Q: The target is a cytidyltransferase-like domain-containing protein from unclassified Candidatus Gracilibacteria.

Target sequence: MFENREKNMQKGKTKIFKTGMVFGTFDLFHAGHEFYICEAKKHCENLVVVVARDARVLSGKGFLPNENEDLRREKIAKFLEKKFGENPGNHAIIGDEKNIFAPIEQFSPEILFFGYDQKVPEKILSEKFPNIQTMRIGSYFPEKFKSSILRKNLEKNPEK

Starting minibinder: QYTALDEVIAFLLFNFDGVDPEAFDRFMSGFDPEDFTPEELEILREMRERIEEHQREEEAARR

This is the structural model for those sequences.
């Protein structure tokens, strides 16, 4: 009886993809990042999280992240294990130095996830990877969990 | 084949929190126009317009 109810609920959620992939910096890993990863995981059996290299963050944003790429990857790897158990299909990896799409070639994801405010050329991506679906993970609270907001709050309240 | 456009796409993919027009322009300054085809340059122009349009919408919403 209980298995039938769980099966019916899962059937009502639509398709579960084999492998999904997210990209991000994930600096100062926080509840907003956790929410994003958990929401993505609902749609796929295996989730690959690709963490930006320090050099790529520097060239793109003009400053280094607060935590180096190894620490950022490790925090996500530990989160994946704690939240979803030991699953060899879940990965936290550092992006390729030269070919940022190398993880797509390696893991053959069926779906890519994007943040709510993330500006991506979805039409170009669908033309470049026509067999890979895309989905936006929506949350109207992303500003509460951004690293810049956390940093500003620390600077504002040094009195205590 | 991995192209200069692919690098721009990758830059956008890793910016979970979004990118503003100044960050986009700074990143693009590392490329020559010759790195892109005319069709790719038009795509990049359209992306730049979308990024600026979103910034204007965000500024207007905060007023």
């Amino acid at each position: 009886m209980f298995e039938n109810r769980e099966k019916n609920m899962q059937k009502g959620k639509t398709k579960i993809f084999k492998t999904g992939m997210v990209f991000g910096t994930f600096d100062l890993f926080h509840a907003g990042h956790e929410f994003y990863i958990c929401e993505a995981k609902k749609h796929c059996e295996n989730l690959v999280v690709v963490v930006a290299r320090d050099a790529r963050v520097l060239s793109g944003k003009g400053f280094l992240p607060n935590e180096n790429e190894d620490l950022r990857r490790e925090k996500i790897a530990k989160f994946l294990e704690k939240k979803f158990g030991e699953n060899p299909g879940n990965h936290a990896i550092i992006g390729d130095e030269k070919n940022i799409f190398a993880p797509i070639e390696q893991f053959s994801p069926e779906i890519l996830f994007f943040g709510y405010d993330q500006k991506v050329p979805e039409k170009i991506l669908s033309e470049k990877f026509p067999n890979i679906q895309t989905m936006r993970i929506g949350s109207y609270f992303p500003e509460k969990f951004k690293s810049s907001i956390l940093r500003k709050n620390l600077e504002k309240n040094p009195e205590k | 084949q991995y192209t200069a456009l692919d690098e721009v796409i990758a830059f956008l993919l890793f910016n979970f929190d979004g990118v503003d027009p100044e960050a986009f322009d700074r990143f693009m300054s590392g490329f020559d126009p010759e790195d892109f085809t005319p069709e790719e340059l038009e795509i990049l122009r359209e992306m730049r317009e979308r990024i600026e349009e979103h910034q204007r919408e965000e500024e207007a919403a905060r007023r």

A: Every structure and outcome here is a computed prediction, not a measurement.

Q: The first step combines A10W and M47W. Binder A10 touches target I100, and M47 touches target P121. Would this count as affinity-maturing?

A: No, predicted affinity erodes. The variant has no reliable placement on the target. Tryptophan may be too bulky at either site, but the pairing hides which.

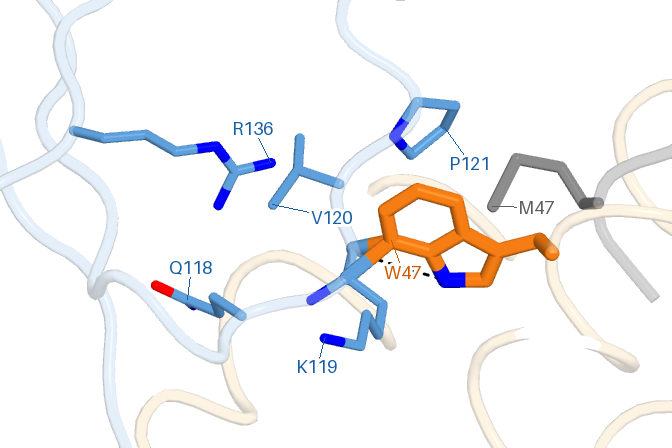
Binder M47W near target Q118, V120 and P121, with the old side chain gray, the new one orange and target residues blue. In every panel, a dashed line is a polar contact in that particular model; a bond that most other predictions lack is treated as absent in the text.

Q: Next come A10Y and L13R. Binder A10 meets target I100, while L13 lies against target F23, F114 and L125 and hydrogen-bonds to Q118 through its backbone. Verdict?

A: Detrimental, by prediction, with no dependable binding mode. Arginine would put a charge among greasy residues, though the large tyrosine could also be responsible.

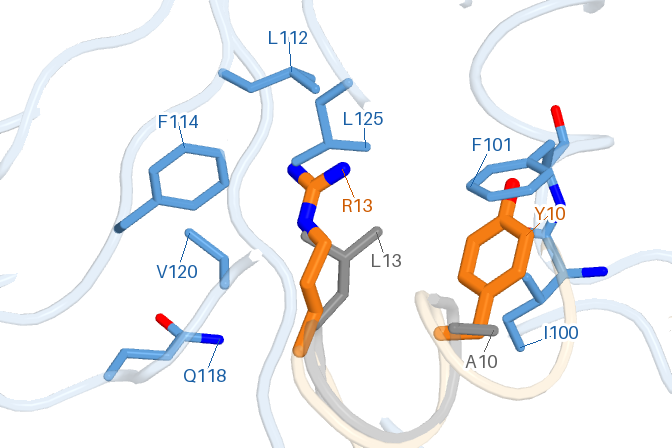
L13R and A10Y overlaid on the baseline pose, near target I100, F101, F114 and L125.

Q: Binder E7 forms a salt bridge with target R56, and R26 hydrogen-bonds to the backbone of target K61. Should E7Y and R26Y go into affinity maturation?

A: Yes, they seem to boost modelled binding, and both join the baseline. Y7 rests on target I100, and Y26 covers target G60, K61 and G62. Binder Y2, N15 and F27 gain contacts with target N99, K61 and G60 respectively, while binder F14 leaves I100. Aromatic packing may outweigh the lost polar bonds, but neither tyrosine can be credited separately.

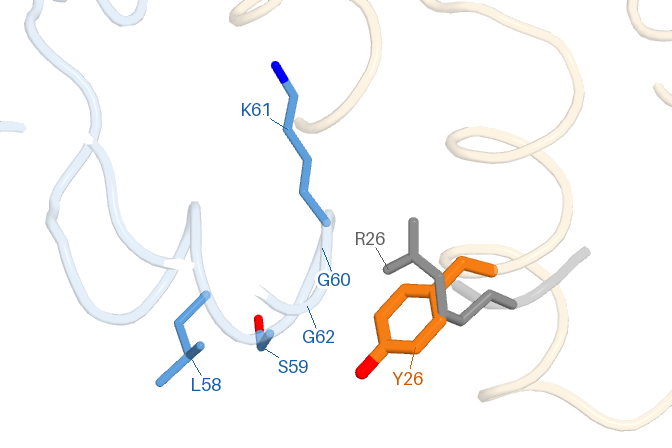
R26Y beside target G60, K61 and G62.

Q: Judge A10L, where the alanine touches target I100. Does binding drop?

A: No, predicted binding climbs sharply, and A10L is carried forward. Leucine reaches target F23, R56, I100 and F101, apparently filling a largely hydrophobic hollow that alanine leaves open. The gain comes despite binder L13 losing target F114, and binder F14 losing target V51 and R56.

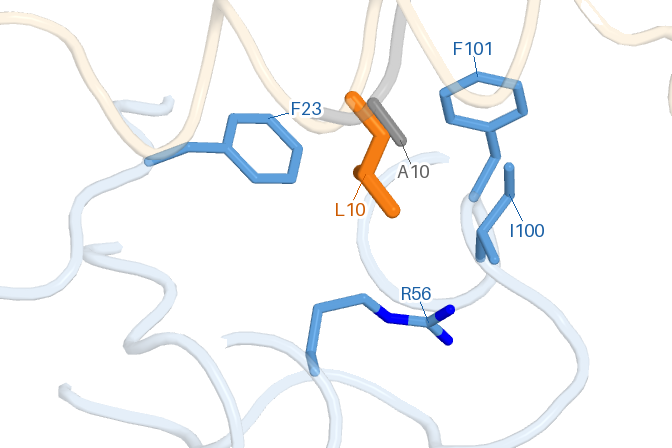
A10L among target F23, R56, I100 and F101.

Q: Binder I9 touches target I124 and K128, D17 touches target F141, and I43 touches target I124. Would I9M, D17Y and I43D mature affinity?

A: No, computed affinity erodes badly, and the pose becomes uncertain. Aspartate is a poor chemical match for target I124, but any of the three mutations could contribute.

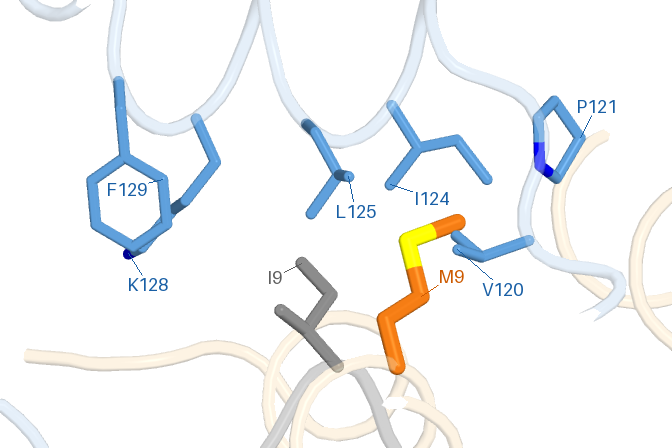
I9M overlaid on the baseline pose, near target I124, L125 and K128.

Q: What is the verdict on L10E, replacing the leucine that meets target F23, R56, I100 and F101?

A: Detrimental in the prediction. Glutamate keeps target I100 and forms a salt bridge with R56, but gives up F23 and F101. The charge pair probably cannot repay the lost hydrophobic packing.

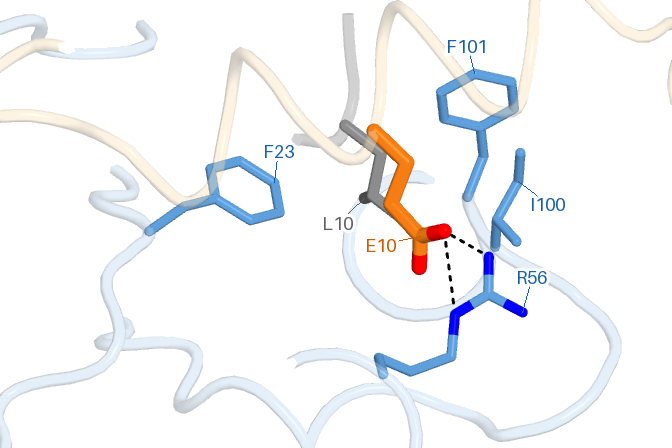
L10E with target F23, R56, I100 and F101.

Q: Binder D6 touches target F101 and forms a salt bridge with K128. Binder F14 contacts target F23, G24, V50 and A52, with a backbone-to-backbone hydrogen bond to T25. Should D6G and F14M go in?

A: No, they seem to undermine modelled binding severely, leaving no trustworthy pose. Glycine removes the charge and may loosen the helix, while methionine lacks the ring. This step cannot separate those effects.

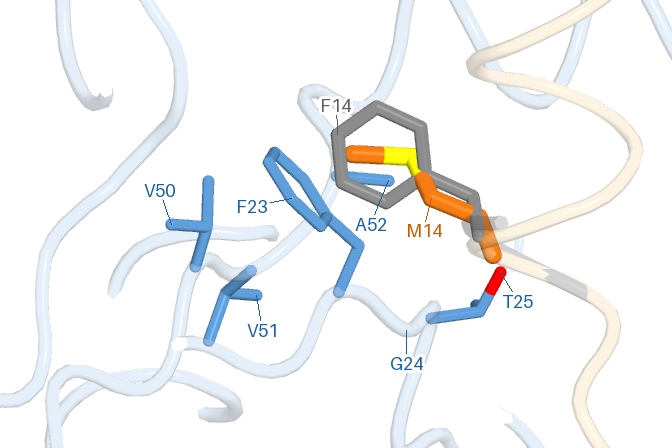
F14M near target F23, G24, T25, V50 and A52.

Q: Judge L13M, with the leucine now touching target F23. Does binding drop?

A: Yes, predicted binding drops. Methionine keeps F23, adds target F114 and V120, and makes a backbone hydrogen bond to Q118. Binder I9 gains target L125 but loses K128. These contacts do not explain the decline, though methionine's flexibility may carry a cost.

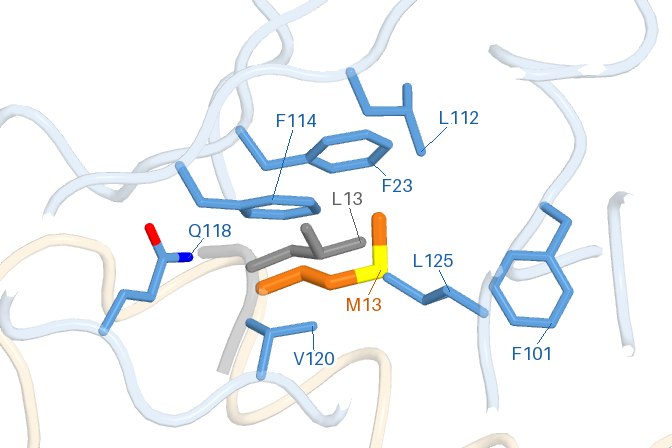
L13M among target F23, F114, Q118 and V120.

Q: Would L13V, changing that same leucine against target F23, be affinity-maturing?

A: No, predicted affinity erodes steeply, and the binder finds no reliable position. Valine is shorter and branches next to the backbone, so it may both miss F23 and suit the helix poorly.

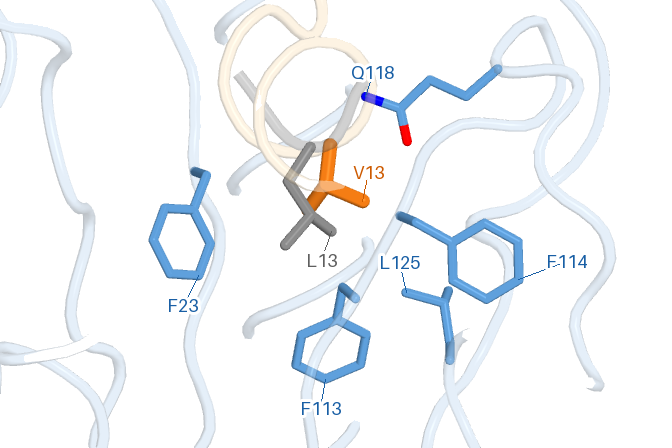
L13V overlaid on the baseline pose, near target F23, F114 and L125.

Q: And the verdict on F14M alone? The phenylalanine sits against target F23, G24, V50 and A52, its backbone bonded to T25.

A: Strongly detrimental, as computed, with no credible pose. F14M is therefore enough to produce a large loss without D6G. Methionine apparently fits this site poorly despite being hydrophobic.

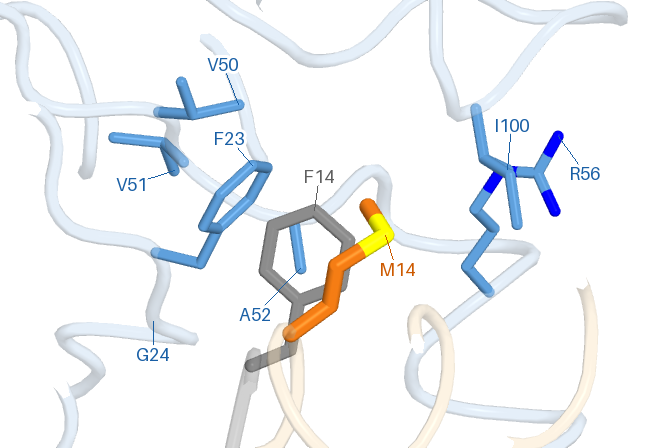
F14M near target F23, G24, V50 and A52.

Q: Binder I9 meets target I124 and K128, and L13 meets target F23. Should I9V and L13T go into the round?

A: No, they seem to weaken predicted binding greatly, and placement is unreliable. Threonine shares valine's short, branched shape, so the loss echoes L13V, but I9V may contribute too.

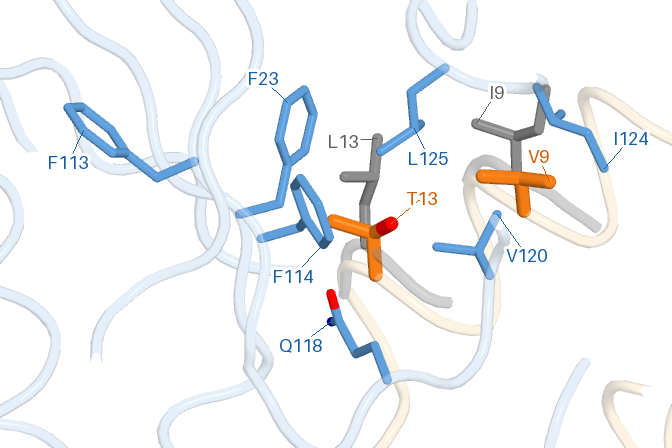
L13T and I9V overlaid on the baseline pose, near target F23, I124 and L125.

Q: Judge Y2I, Y7I and L10W. Binder Y2 lies along target N99, I100 and F101, hydrogen-bonding to N99. Y7 touches target I100, and L10 meets target F23, R56, I100 and F101. Does binding drop?

A: Yes, modelled binding drops heavily, with no settled pose. Losing the tyrosine rings could expose the target's I100 loop, and tryptophan could overfill the hollow. Their shares are unknown.

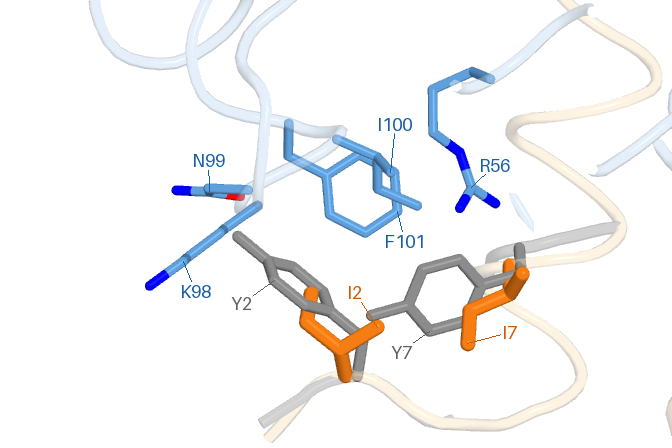
Y2I and Y7I near target N99, I100 and F101.

Q: Binder L13 touches target F23, F27 touches target G60, and M47 touches target V120 and P121. Would L13I, F27S and M47Y mature affinity?

A: No, expected affinity erodes sharply, and the binding mode is unresolved. Isoleucine again branches next to the backbone at position 13, but losing the F27 ring or adding Y47 may matter as much.

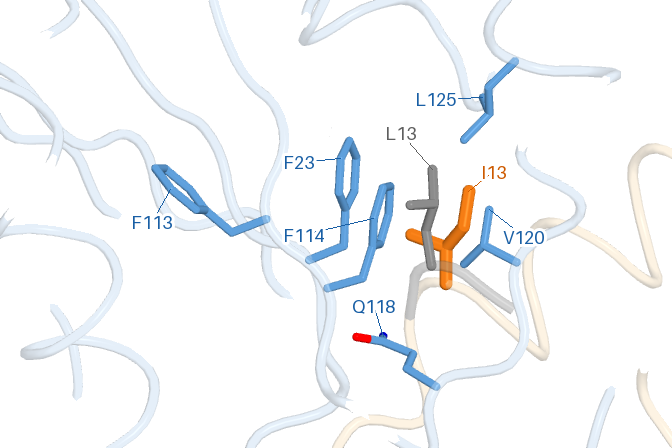
L13I near target F23, F114, V120 and L125.

Q: Verdict on F14E, M47F and H54T? Binder F14 contacts target F23, G24, V50 and A52 and bonds to the T25 backbone. M47 meets target V120 and P121, and H54 meets target K119.

A: Beneficial, by prediction, and all three enter the baseline. E14 keeps target G24, A52 and the backbone bond, and gains another hydrogen bond with T25. F47 rests on target Q118, while T54 has no lasting target contact. The added polar bond may offer something methionine cannot, but no mutation is isolated here.

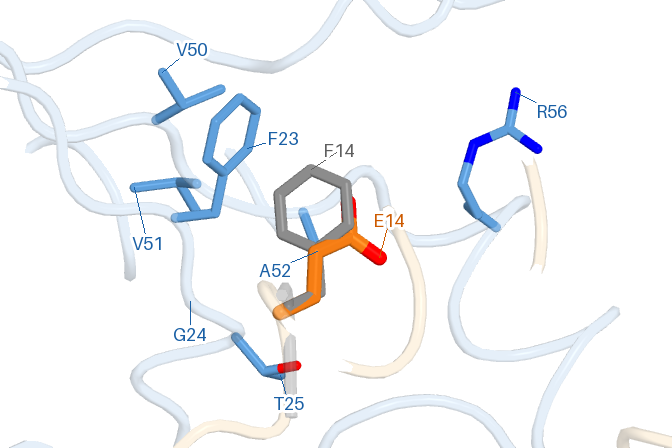
F14E beside target G24, T25 and A52.

Q: Binder L10 now touches target F23, R56 and I100, while E14 meets target G24 and A52 and hydrogen-bonds to T25. Should L10W and E14W go in?

A: No, they seem to undermine computed binding severely, and no dependable pose emerges. Two tryptophans one helical turn apart may crowd the site, and glutamate's polar group is gone. Either mutation could be responsible.

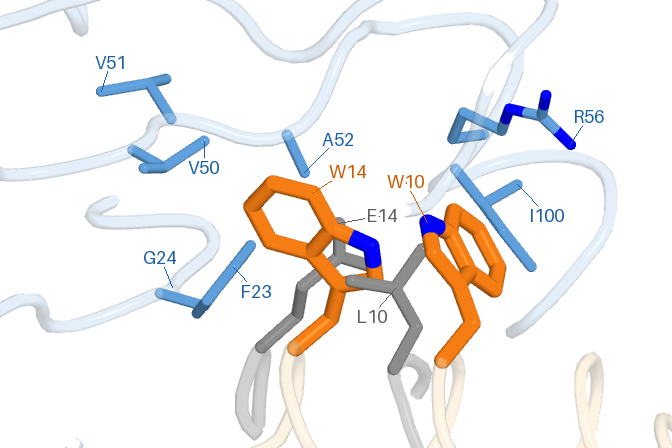
E14W and L10W near target F23, G24, A52, R56 and I100.

Q: Judge D17H and V19L, both in a binder loop. D17 only grazes target H33 and K146, and V19 has no consistent target contact. Does binding drop?

A: Yes, predicted binding drops. H17 just brushes target G32, and L19 still makes no lasting contact. Such sparse contacts explain little, though losing a negative charge near target K146 might matter.

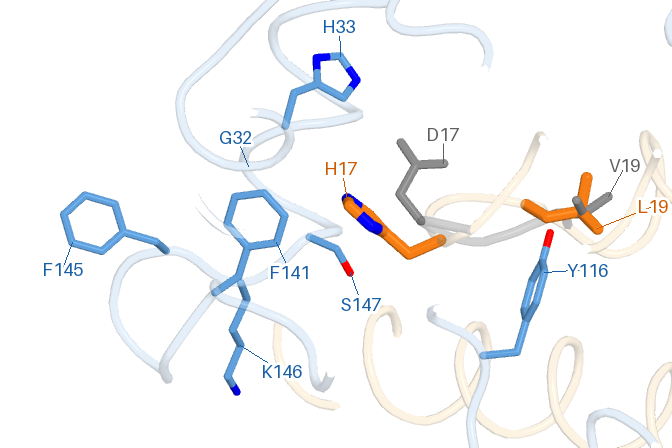
D17H and V19L near target G32, H33 and K146.

Q: Which design is best overall?

A: The one carrying E7Y, A10L, F14E, R26Y, M47F and H54T. It is predicted to bind far better than the start, with a confidently modelled interface.

Final sequence: QYTALDYVILFLLENFDGVDPEAFDYFMSGFDPEDFTPEELEILREFRERIEETQREEEAARR

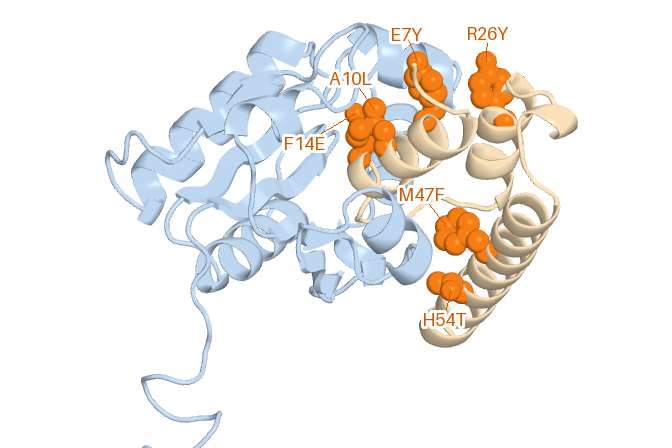
The final complex, with the target pale blue, the binder pale orange and side chains that differ from the start as orange spheres.

Q: What does this target want from a binder?

A: The predictions favor an interface built on the binder's first helix, with leucine at position 10 against target F23, R56 and I100, and at position 13 against target F23. Position 14 accommodates phenylalanine or, alongside M47F and H54T, a glutamate that hydrogen-bonds to target T25.

Around that core, the favored design places tyrosines 2 and 7 on the target's I100 loop, Y26 and F27 by target G60, and F16 against target F26, H33 and Y36. Binder I9 and I43 cover target I124, F47 meets target Q118, and D6 pairs with target K128. None of these is tested alone.

The predictions most clearly disfavor glutamate at binder position 10, methionine or valine at 13, and methionine at 14. Large aromatics at 10, and arginine, threonine or isoleucine at 13, also look risky, though they appear only in combination with other mutations.